Trial by Trial: A Nanobody Against a Clostridial Oxidoreductase Domain

The target is the NADP-dependent oxidoreductase domain-containing protein from Clostridia: MNEKKFGFGCMRMPVMEPGNQTSFDYDKIEKLFDTFLERGFTYFDTAYTYHGYHAEEAVKKALVERHPRDSFELATKMPLRDFKDEEDLEKIFNEQLNNCGVKYFDFYLLHNMGHNVYAKCEKFHAFSFVQKKKSEGYIKNVGMSFHDVPALLEEILKKYGDCIDFLQLQINYIDWEQPNVQSRKCLEIANKYNKPVIVMEPCKGGTLINVPEAALSLMKGYNSEAWVMYKRSN

The starting binder is a nanobody, numbered, like the target, sequentially along the chain: QVQLVESGGGLVQAGGSLRLSCAASGFTFSTGKAYWYRQAPGKEREWVAAIIFVLRRTEYADSVKGRFTISRDNAKNTVYLQMNSLKPEDTAVYYCYVFKGSSYWGQGTQVTVSA

Backbone model:
Amino acid sequence: MNEKKFGFGCMRMPVMEPGNQTSFDYDKIEKLFDTFLERGFTYFDTAYTYHGYHAEEAVKKALVERHPRDSFELATKMPLRDFKDEEDLEKIFNEQLNNCGVKYFDFYLLHNMGHNVYAKCEKFHAFSFVQKKKSEGYIKNVGMSFHDVPALLEEILKKYGDCIDFLQLQINYIDWEQPNVQSRKCLEIANKYNKPVIVMEPCKGGTLINVPEAALSLMKGYNSEAWVMYKRSN
Amino acid sequence: QVQLVESGGGLVQAGGSLRLSCAASGFTFSTGKAYWYRQAPGKEREWVAAIIFVLRRTEYADSVKGRFTISRDNAKNTVYLQMNSLKPEDTAVYYCYVFKGSSYWGQGTQVTVSA
């Protein structure tokens, strides 16, 4: 986690029909995944909710069943926004292991962290749940994708920082060189609490930016629209 | 083996209603996900509705929101699609879909909506 790496984001995998997010183009997906691994990259990011709730099963078919388990790092995310009771934690976690065809996740995220999801995390004891799964060997690294104001991020890290190994942040840039005010404050808080950051789809006013040269070369022969980038945090 | 059998299709006048059923064997609808798709003549199959069992969530294509409802009956191991306010453009073969290690499609049931 302490090195600059590029991840493959599975939110926008190739499909046969643009209006049908479940019509996977497996030939293209497999070529992209194979090329990504051949170029020495290993991080794959998916979620329970991506591609009409089909993304995890597509990753099983195109990645997990086709490559040695220790040749890649798999990240997925718990869809807490839709949870209604505490037993949903165990049911969804076990479903995700089966959907992906794995016995453990390298990275597991509390998805779409913000005021509403945080309230559910506290109500259903999600932080202790994921720590238990980590201690049992089902999760190597626990994180959260954070999508709210910096003050909330600091509140969560002050109270639950010992439960969180890393953050996933979207970083928006001003003038292609600086993060905007909200992004800068979240990065500063992450550094303050010593949390490594995975940068998801960096953008300027909603536009994807700063794809590194090596990643651009990798993608020229393939129409991949999603990249998970991360920045090393001290 | 997983088998999916759709029923309940037929001919109906615009503005009418139909209820489709998808009965499963070899698969339980208590966890996981089920879907309805449709295919009109000369078109590709398109997603219509989804039910995500543990999340107690339903999702719909924009073209059917407010008119169609997906539901299930665990005792009968059956998923339903209630179709109200039917339009001629809803005419299609409707398919039940489940993914369980492989893709499983039912044989389809014809829905025809006359003007």

Every structure and every effect on binding described here comes from computer prediction, not from a laboratory measurement.

With G32E, in CDR1, the binder likely ranks alongside the starting design, our first reference. G32 sat close to the target's E95 with little real contact, and the new glutamate found no steady partner either. An acid has little to gain beside another acid. The pose shifted, with K33 and Y97 gaining contacts while I52, L55 and F99 lost some. The reference stayed as it was.

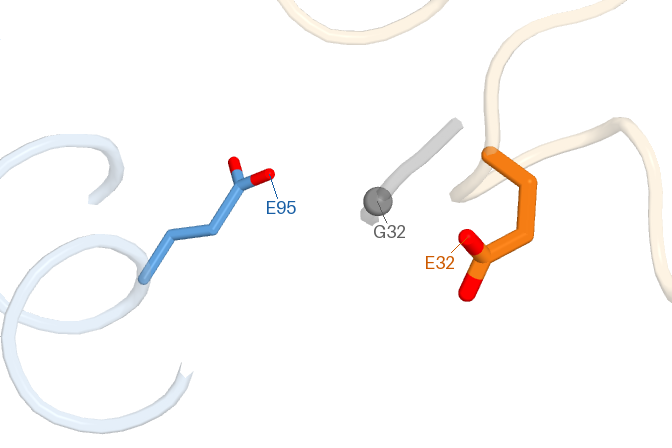
G32E in close-up, with the old side chain in gray, the new one in orange and the target's E95 in blue. Only one of the repeated predictions is pictured each time, with dashes for its possible hydrogen bonds; the discussion ignores those that don't recur across predictions.

The next mutant carried L55N, in CDR2. Seemingly, its predicted affinity for the target is far lower than the reference's. L55 had nestled among the target's Y48, P79, D82, F83 and I92, a largely greasy patch. With asparagine there, the model could no longer place the binder reliably. Presumably a polar side chain is a poor substitute in such surroundings. The mutation was dropped.

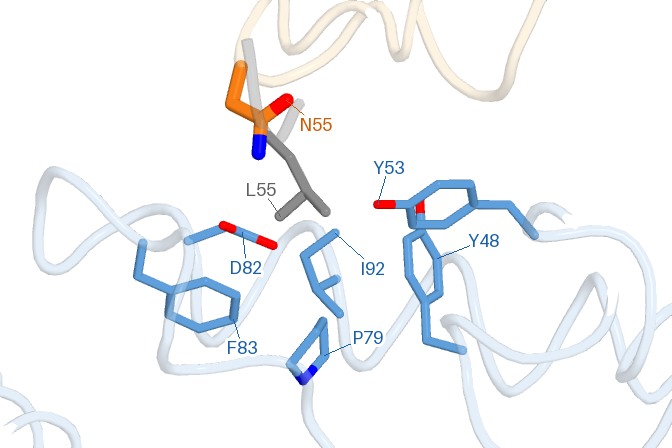
L55N laid onto the earlier design's pose, with the target's Y48, Y53, P79, D82, F83 and I92.

Two CDR3 mutations came next, Y97N and F99N together. The way I see it, the pair is a predicted non-event for binding. Y97 had rested on the target's H54, and N97 kept only a light touch there. F99 had lain against E57, and N99 still did. In this version of the binder, the two aromatic rings apparently contributed little that asparagine could not replace. The reference did not change.

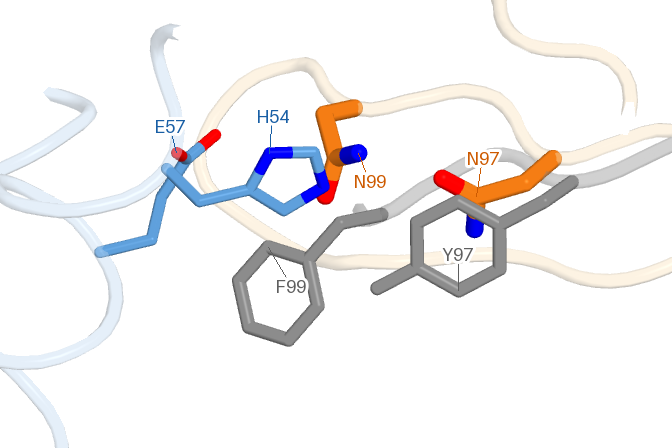
Y97N and F99N in close-up, with the target's H54 and E57.

With R57Q, in CDR2, the binder likely ranks alongside the reference. R57 had made a salt bridge with the target's D82 and a hydrogen bond to Y53. Uncharged Q57 lost both but still lay against D82. The charge pairing, it seems, was not carrying much of the predicted binding. The reference kept its arginine.

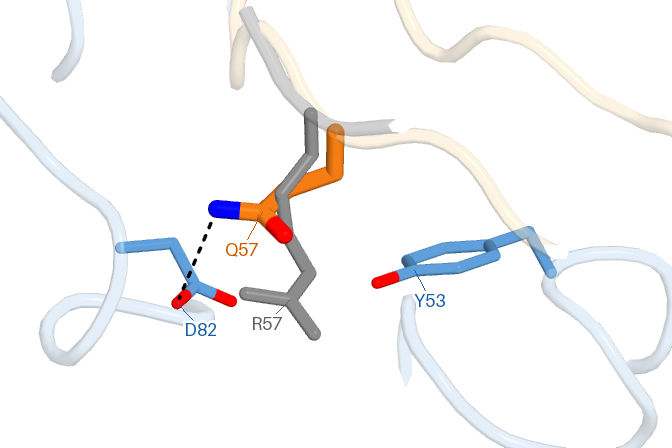
R57Q in close-up, with the target's Y53 and D82.

The following mutant combined L55F in CDR2 with Y97V in CDR3. Seemingly, its predicted affinity is far lower than the reference's. L55 had its greasy patch and Y97 its contact with H54, but the mutant gave no trustworthy pose, so the new contacts can't be read. Phenylalanine is greasy too, but larger, and may not fit where leucine did. Because the mutations came together, the blame can't be assigned. Neither was kept.

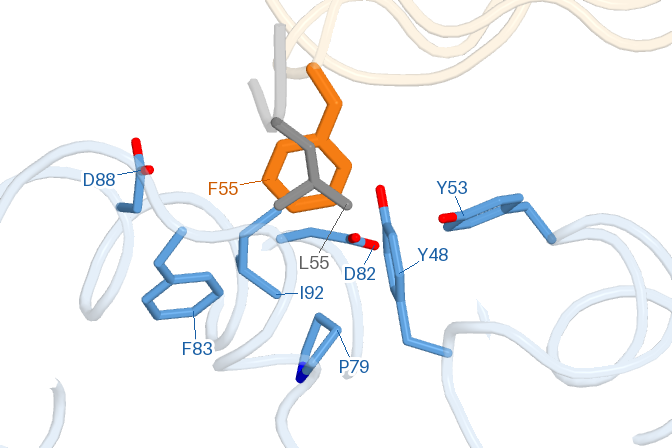
L55F in close-up, with the target's Y48, Y53, P79, D82, F83, D88 and I92.

Next came I52W, in CDR2. The way I see it, it is a predicted loss for binding. I52 had packed against the target's Y48 and Y53, while W52 held on to Y53 alone. The pose moved: K33 gave up its salt bridge with E95, Y35 its packing on H54, and L55 its contact with P79. New contacts from K33 and R56 evidently didn't compensate. Tryptophan's bulk may be what pushed the binder aside. The reference stood.

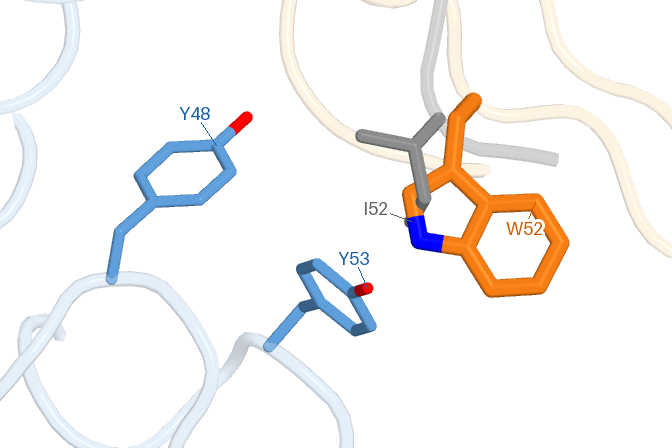
I52W in close-up, with the target's Y48 and Y53.

With S30N in CDR1 and I52G in CDR2, the binder likely ranks far below the reference. S30 had no steady contact with the target, whereas I52 packed against Y48 and Y53. The model could not settle on a pose for the mutant. Glycine has no side chain with which to fill isoleucine's place, which may explain the loss, though the pair leaves that unproven. Both mutations were discarded.

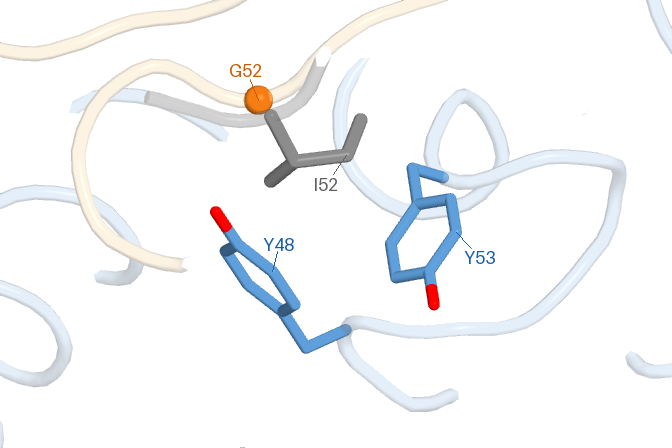
I52G in close-up, with the target's Y48 and Y53.

The next mutant carried K100Q, in CDR3. Seemingly, its predicted affinity is higher than the reference's. K100 had made no steady contact with the target, and Q100 only grazed N98. That is too little to explain the gain, and the contacts offer no better reason. K100Q was carried forward, making this mutant the new reference.

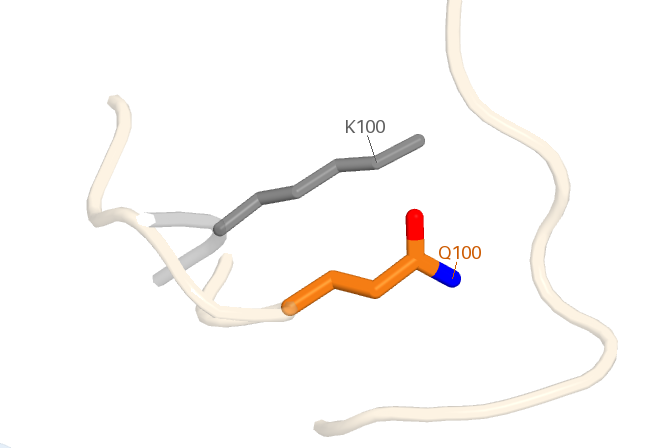
K100Q in close-up, with the old binder laid onto the new pose and no target residue near enough to be drawn.

Y35D in CDR1 and F99Y in CDR3 were then added together. The way I see it, the pair is a large predicted gain for binding. Y35 had packed on the target's H54, with hydrogen bonds to H54 and to the backbone of G52; D35 kept only the hydrogen bond to H54. Y99 kept F99's packing on E57 and N99 and added a hydrogen bond to N99's backbone. Nearby, Y97 moved from H54 to E57, and S103 gained a hydrogen bond to K61. Tyrosine's extra hydroxyl probably suits this polar surface, but the two mutations' shares can't be separated. Both were carried forward into a new reference.

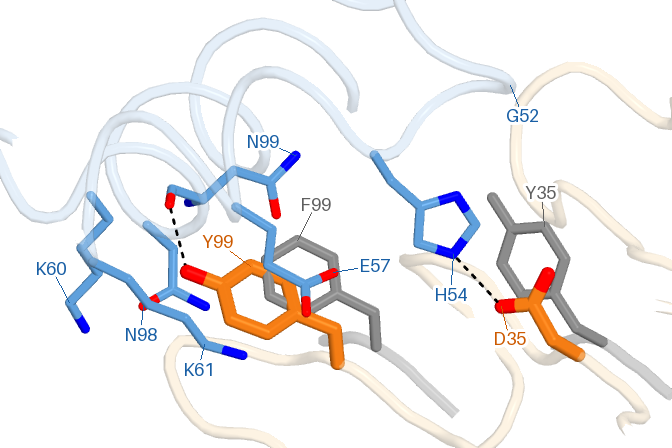
Y35D and F99Y in close-up, with the target's G52, H54, E57, K60, K61, N98 and N99.

With Y99D, the binder likely ranks below the reference. Y99 had packed on the target's E57 and N99 and bonded to N99's backbone. D99 swapped all this for a salt bridge with K60, while placing its negative charge near that of E57. That repulsion may offset the new pairing. K33 did gain a salt bridge with E57, but it lost its packing on Y53. Y99 was retained.

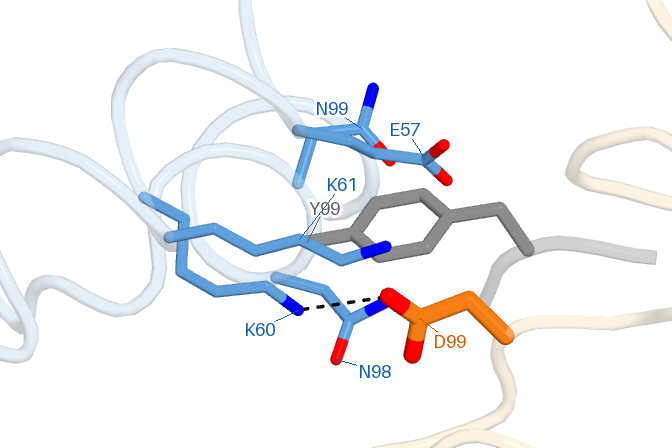
Y99D in close-up, with the target's E57, K60, K61, N98 and N99.

The following mutant paired R57K in CDR2 with G101L in CDR3. Seemingly, its predicted affinity is far lower than the reference's. K57 reproduced R57's contacts with the target's Y53 and D82, and L101 kept G101's backbone hydrogen bond to K60. The losses lay elsewhere in CDR3: Y97's packing on E57, Y99's bond to N99's backbone and S103's bond to K61. Leucine's added bulk may have disturbed the loop, though this pair alone can't show it. The reference was unchanged.

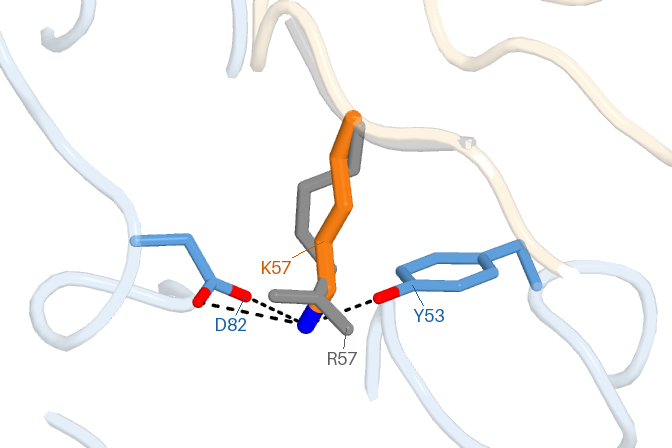
R57K in close-up, with the target's Y53 and D82.

L55I and Y99D were tried together next. The way I see it, the pair is a predicted loss for binding. L55 had touched the target's Y48, P79, D82, F83 and I92; I55 touched Y53, D82 and F83. D99 again paired with K60 and again sat near the like-charged E57. Since Y99D alone had already been predicted worse, this result says little about isoleucine. Neither mutation was kept.

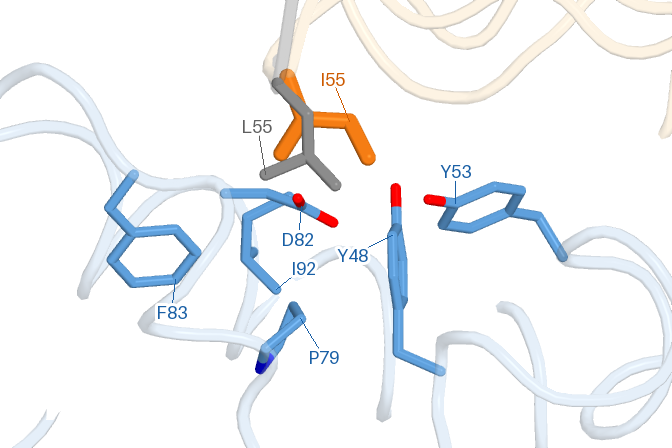
L55I in close-up, with the target's Y48, Y53, P79, D82, F83 and I92.

With Y97R and Y99P, both in CDR3, the binder likely ranks alongside the reference. Y97 had packed on and hydrogen-bonded to the target's E57, and R97 formed a salt bridge with it instead. P99 kept only faint contact with E57 and N98, losing Y99's bond to N99's backbone. Opposite charges meeting at E57 may have made up for what the proline gave away. The reference remained in place.

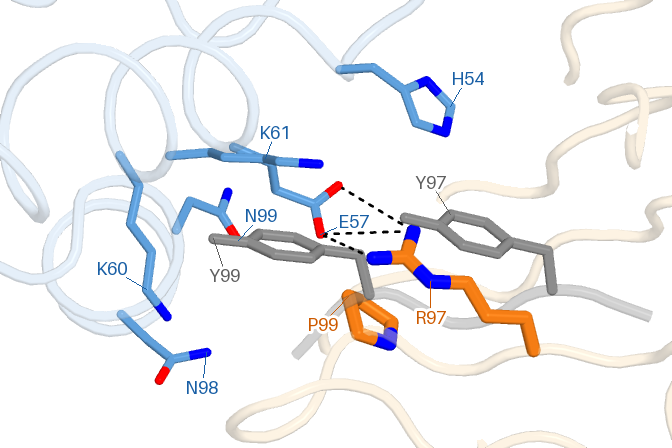
Y97R and Y99P in close-up, with the target's H54, E57, K60, K61, N98 and N99.

The next mutant joined Y97F and G101K, again in CDR3. Seemingly, its predicted affinity is far lower than the reference's. F97 packed on the target's H54 and, lacking a hydroxyl, gave up Y97's hydrogen bond to E57. K101 lost G101's backbone hydrogen bond to K60 and only skimmed K60 and N98. A lysine beside another lysine is an unpromising match, but which mutation did the harm is unknown. Both were left out.

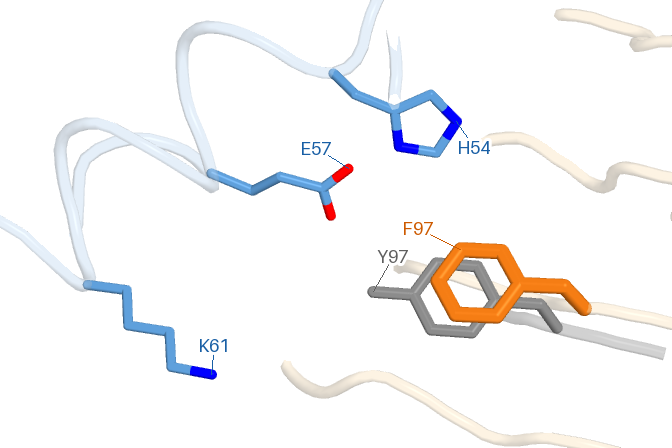
Y97F in close-up, with the target's H54, E57 and K61.

L55P in CDR2 and G101E in CDR3 followed. The way I see it, the pair is a large predicted loss for binding. L55 had filled the greasy patch and G101 had bonded to K60 through its backbone, but no dependable pose emerged for the mutant. Proline's rigid ring may not suit leucine's place, though G101E could equally be responsible. The reference held.

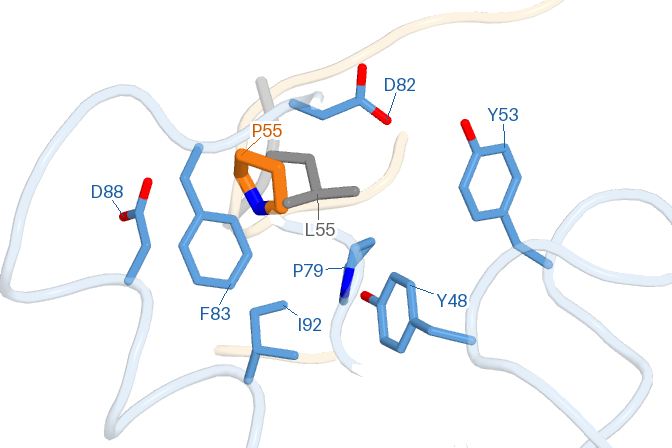
L55P laid onto the earlier design's pose, with the target's Y48, Y53, P79, D82, F83, D88 and I92.

With K33R in CDR1 and I52L in CDR2, the binder likely ranks above the reference. K33 had merely packed on the target's Y53. R33 formed a salt bridge with E57, packed on and hydrogen-bonded to H54, and bonded to Y53's backbone. L52 kept I52's contact with Y53 but not the one with Y48. Arginine's larger charged group probably suits this acidic, polar corner, though the pair was never split. Both mutations were carried forward into a new reference.

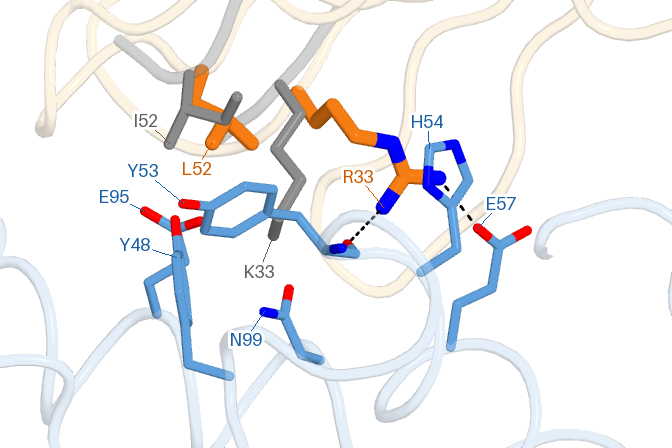
K33R and I52L in close-up, with the target's Y48, Y53, H54, E57, E95 and N99.

The next mutant carried R57K on its own. Seemingly, its predicted affinity is the same as the reference's. K57 matched R57 contact for contact: a salt bridge with the target's D82, plus packing and a hydrogen bond at Y53. One positive charge replaced another, so a similar result makes sense. The reference kept R57.

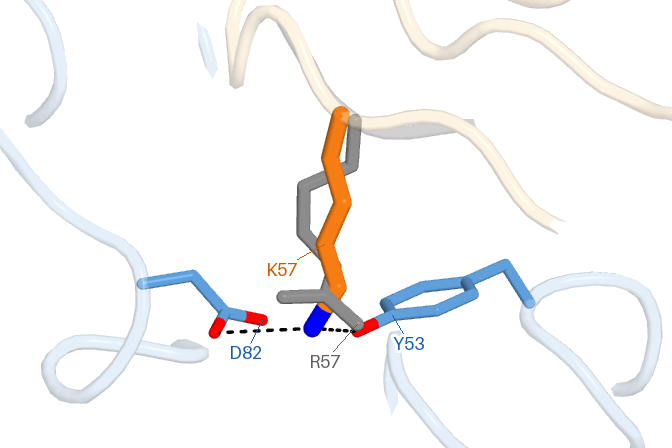
R57K in close-up, with the target's Y53 and D82.

That leaves the mutant with K33R, Y35D, I52L, F99Y and K100Q as the overall best, predicted to bind far better than the start: QVQLVESGGGLVQAGGSLRLSCAASGFTFSTGRADWYRQAPGKEREWVAAILFVLRRTEYADSVKGRFTISRDNAKNTVYLQMNSLKPEDTAVYYCYVYQGSSYWGQGTQVTVSA

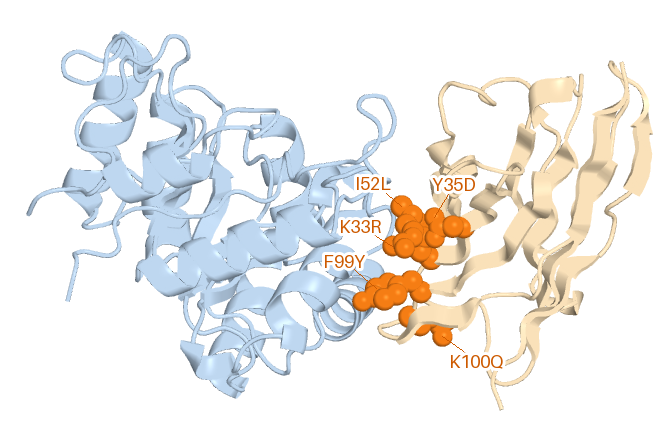
The whole complex, with the target in pale blue, the binder in pale orange and the side chains that differ from the start as orange spheres.

What does this target want from a binder? The predictions favor leucine at 55, set among Y48, D82, F83 and I92. Asparagine failed there alone, phenylalanine and proline failed in pairs, and isoleucine was never judged by itself. Position 52 wants a mid-sized greasy side chain against Y53: isoleucine and leucine both served, tryptophan was too much, and glycine did badly in a pair.

Around H54 and E57, the predictions favor arginine at 33 and aspartate at 35, though each arrived with a partner mutation. At 99, tyrosine looks best and aspartate is worth avoiding near E57. Position 97 can take tyrosine, and arginine was tolerated alongside P99. Glutamine is preferred to lysine at 100, for reasons the contacts don't reveal.

Glycine at 101 is best left alone. Leucine, lysine and glutamate there all came with large predicted losses, always in pairs, but R57K proved harmless by itself in a later reference, which casts most suspicion on G101L in that pair. Position 57 is forgiving: arginine, lysine and glutamine came out about level, so its salt bridge with D82 looks helpful at most, not essential.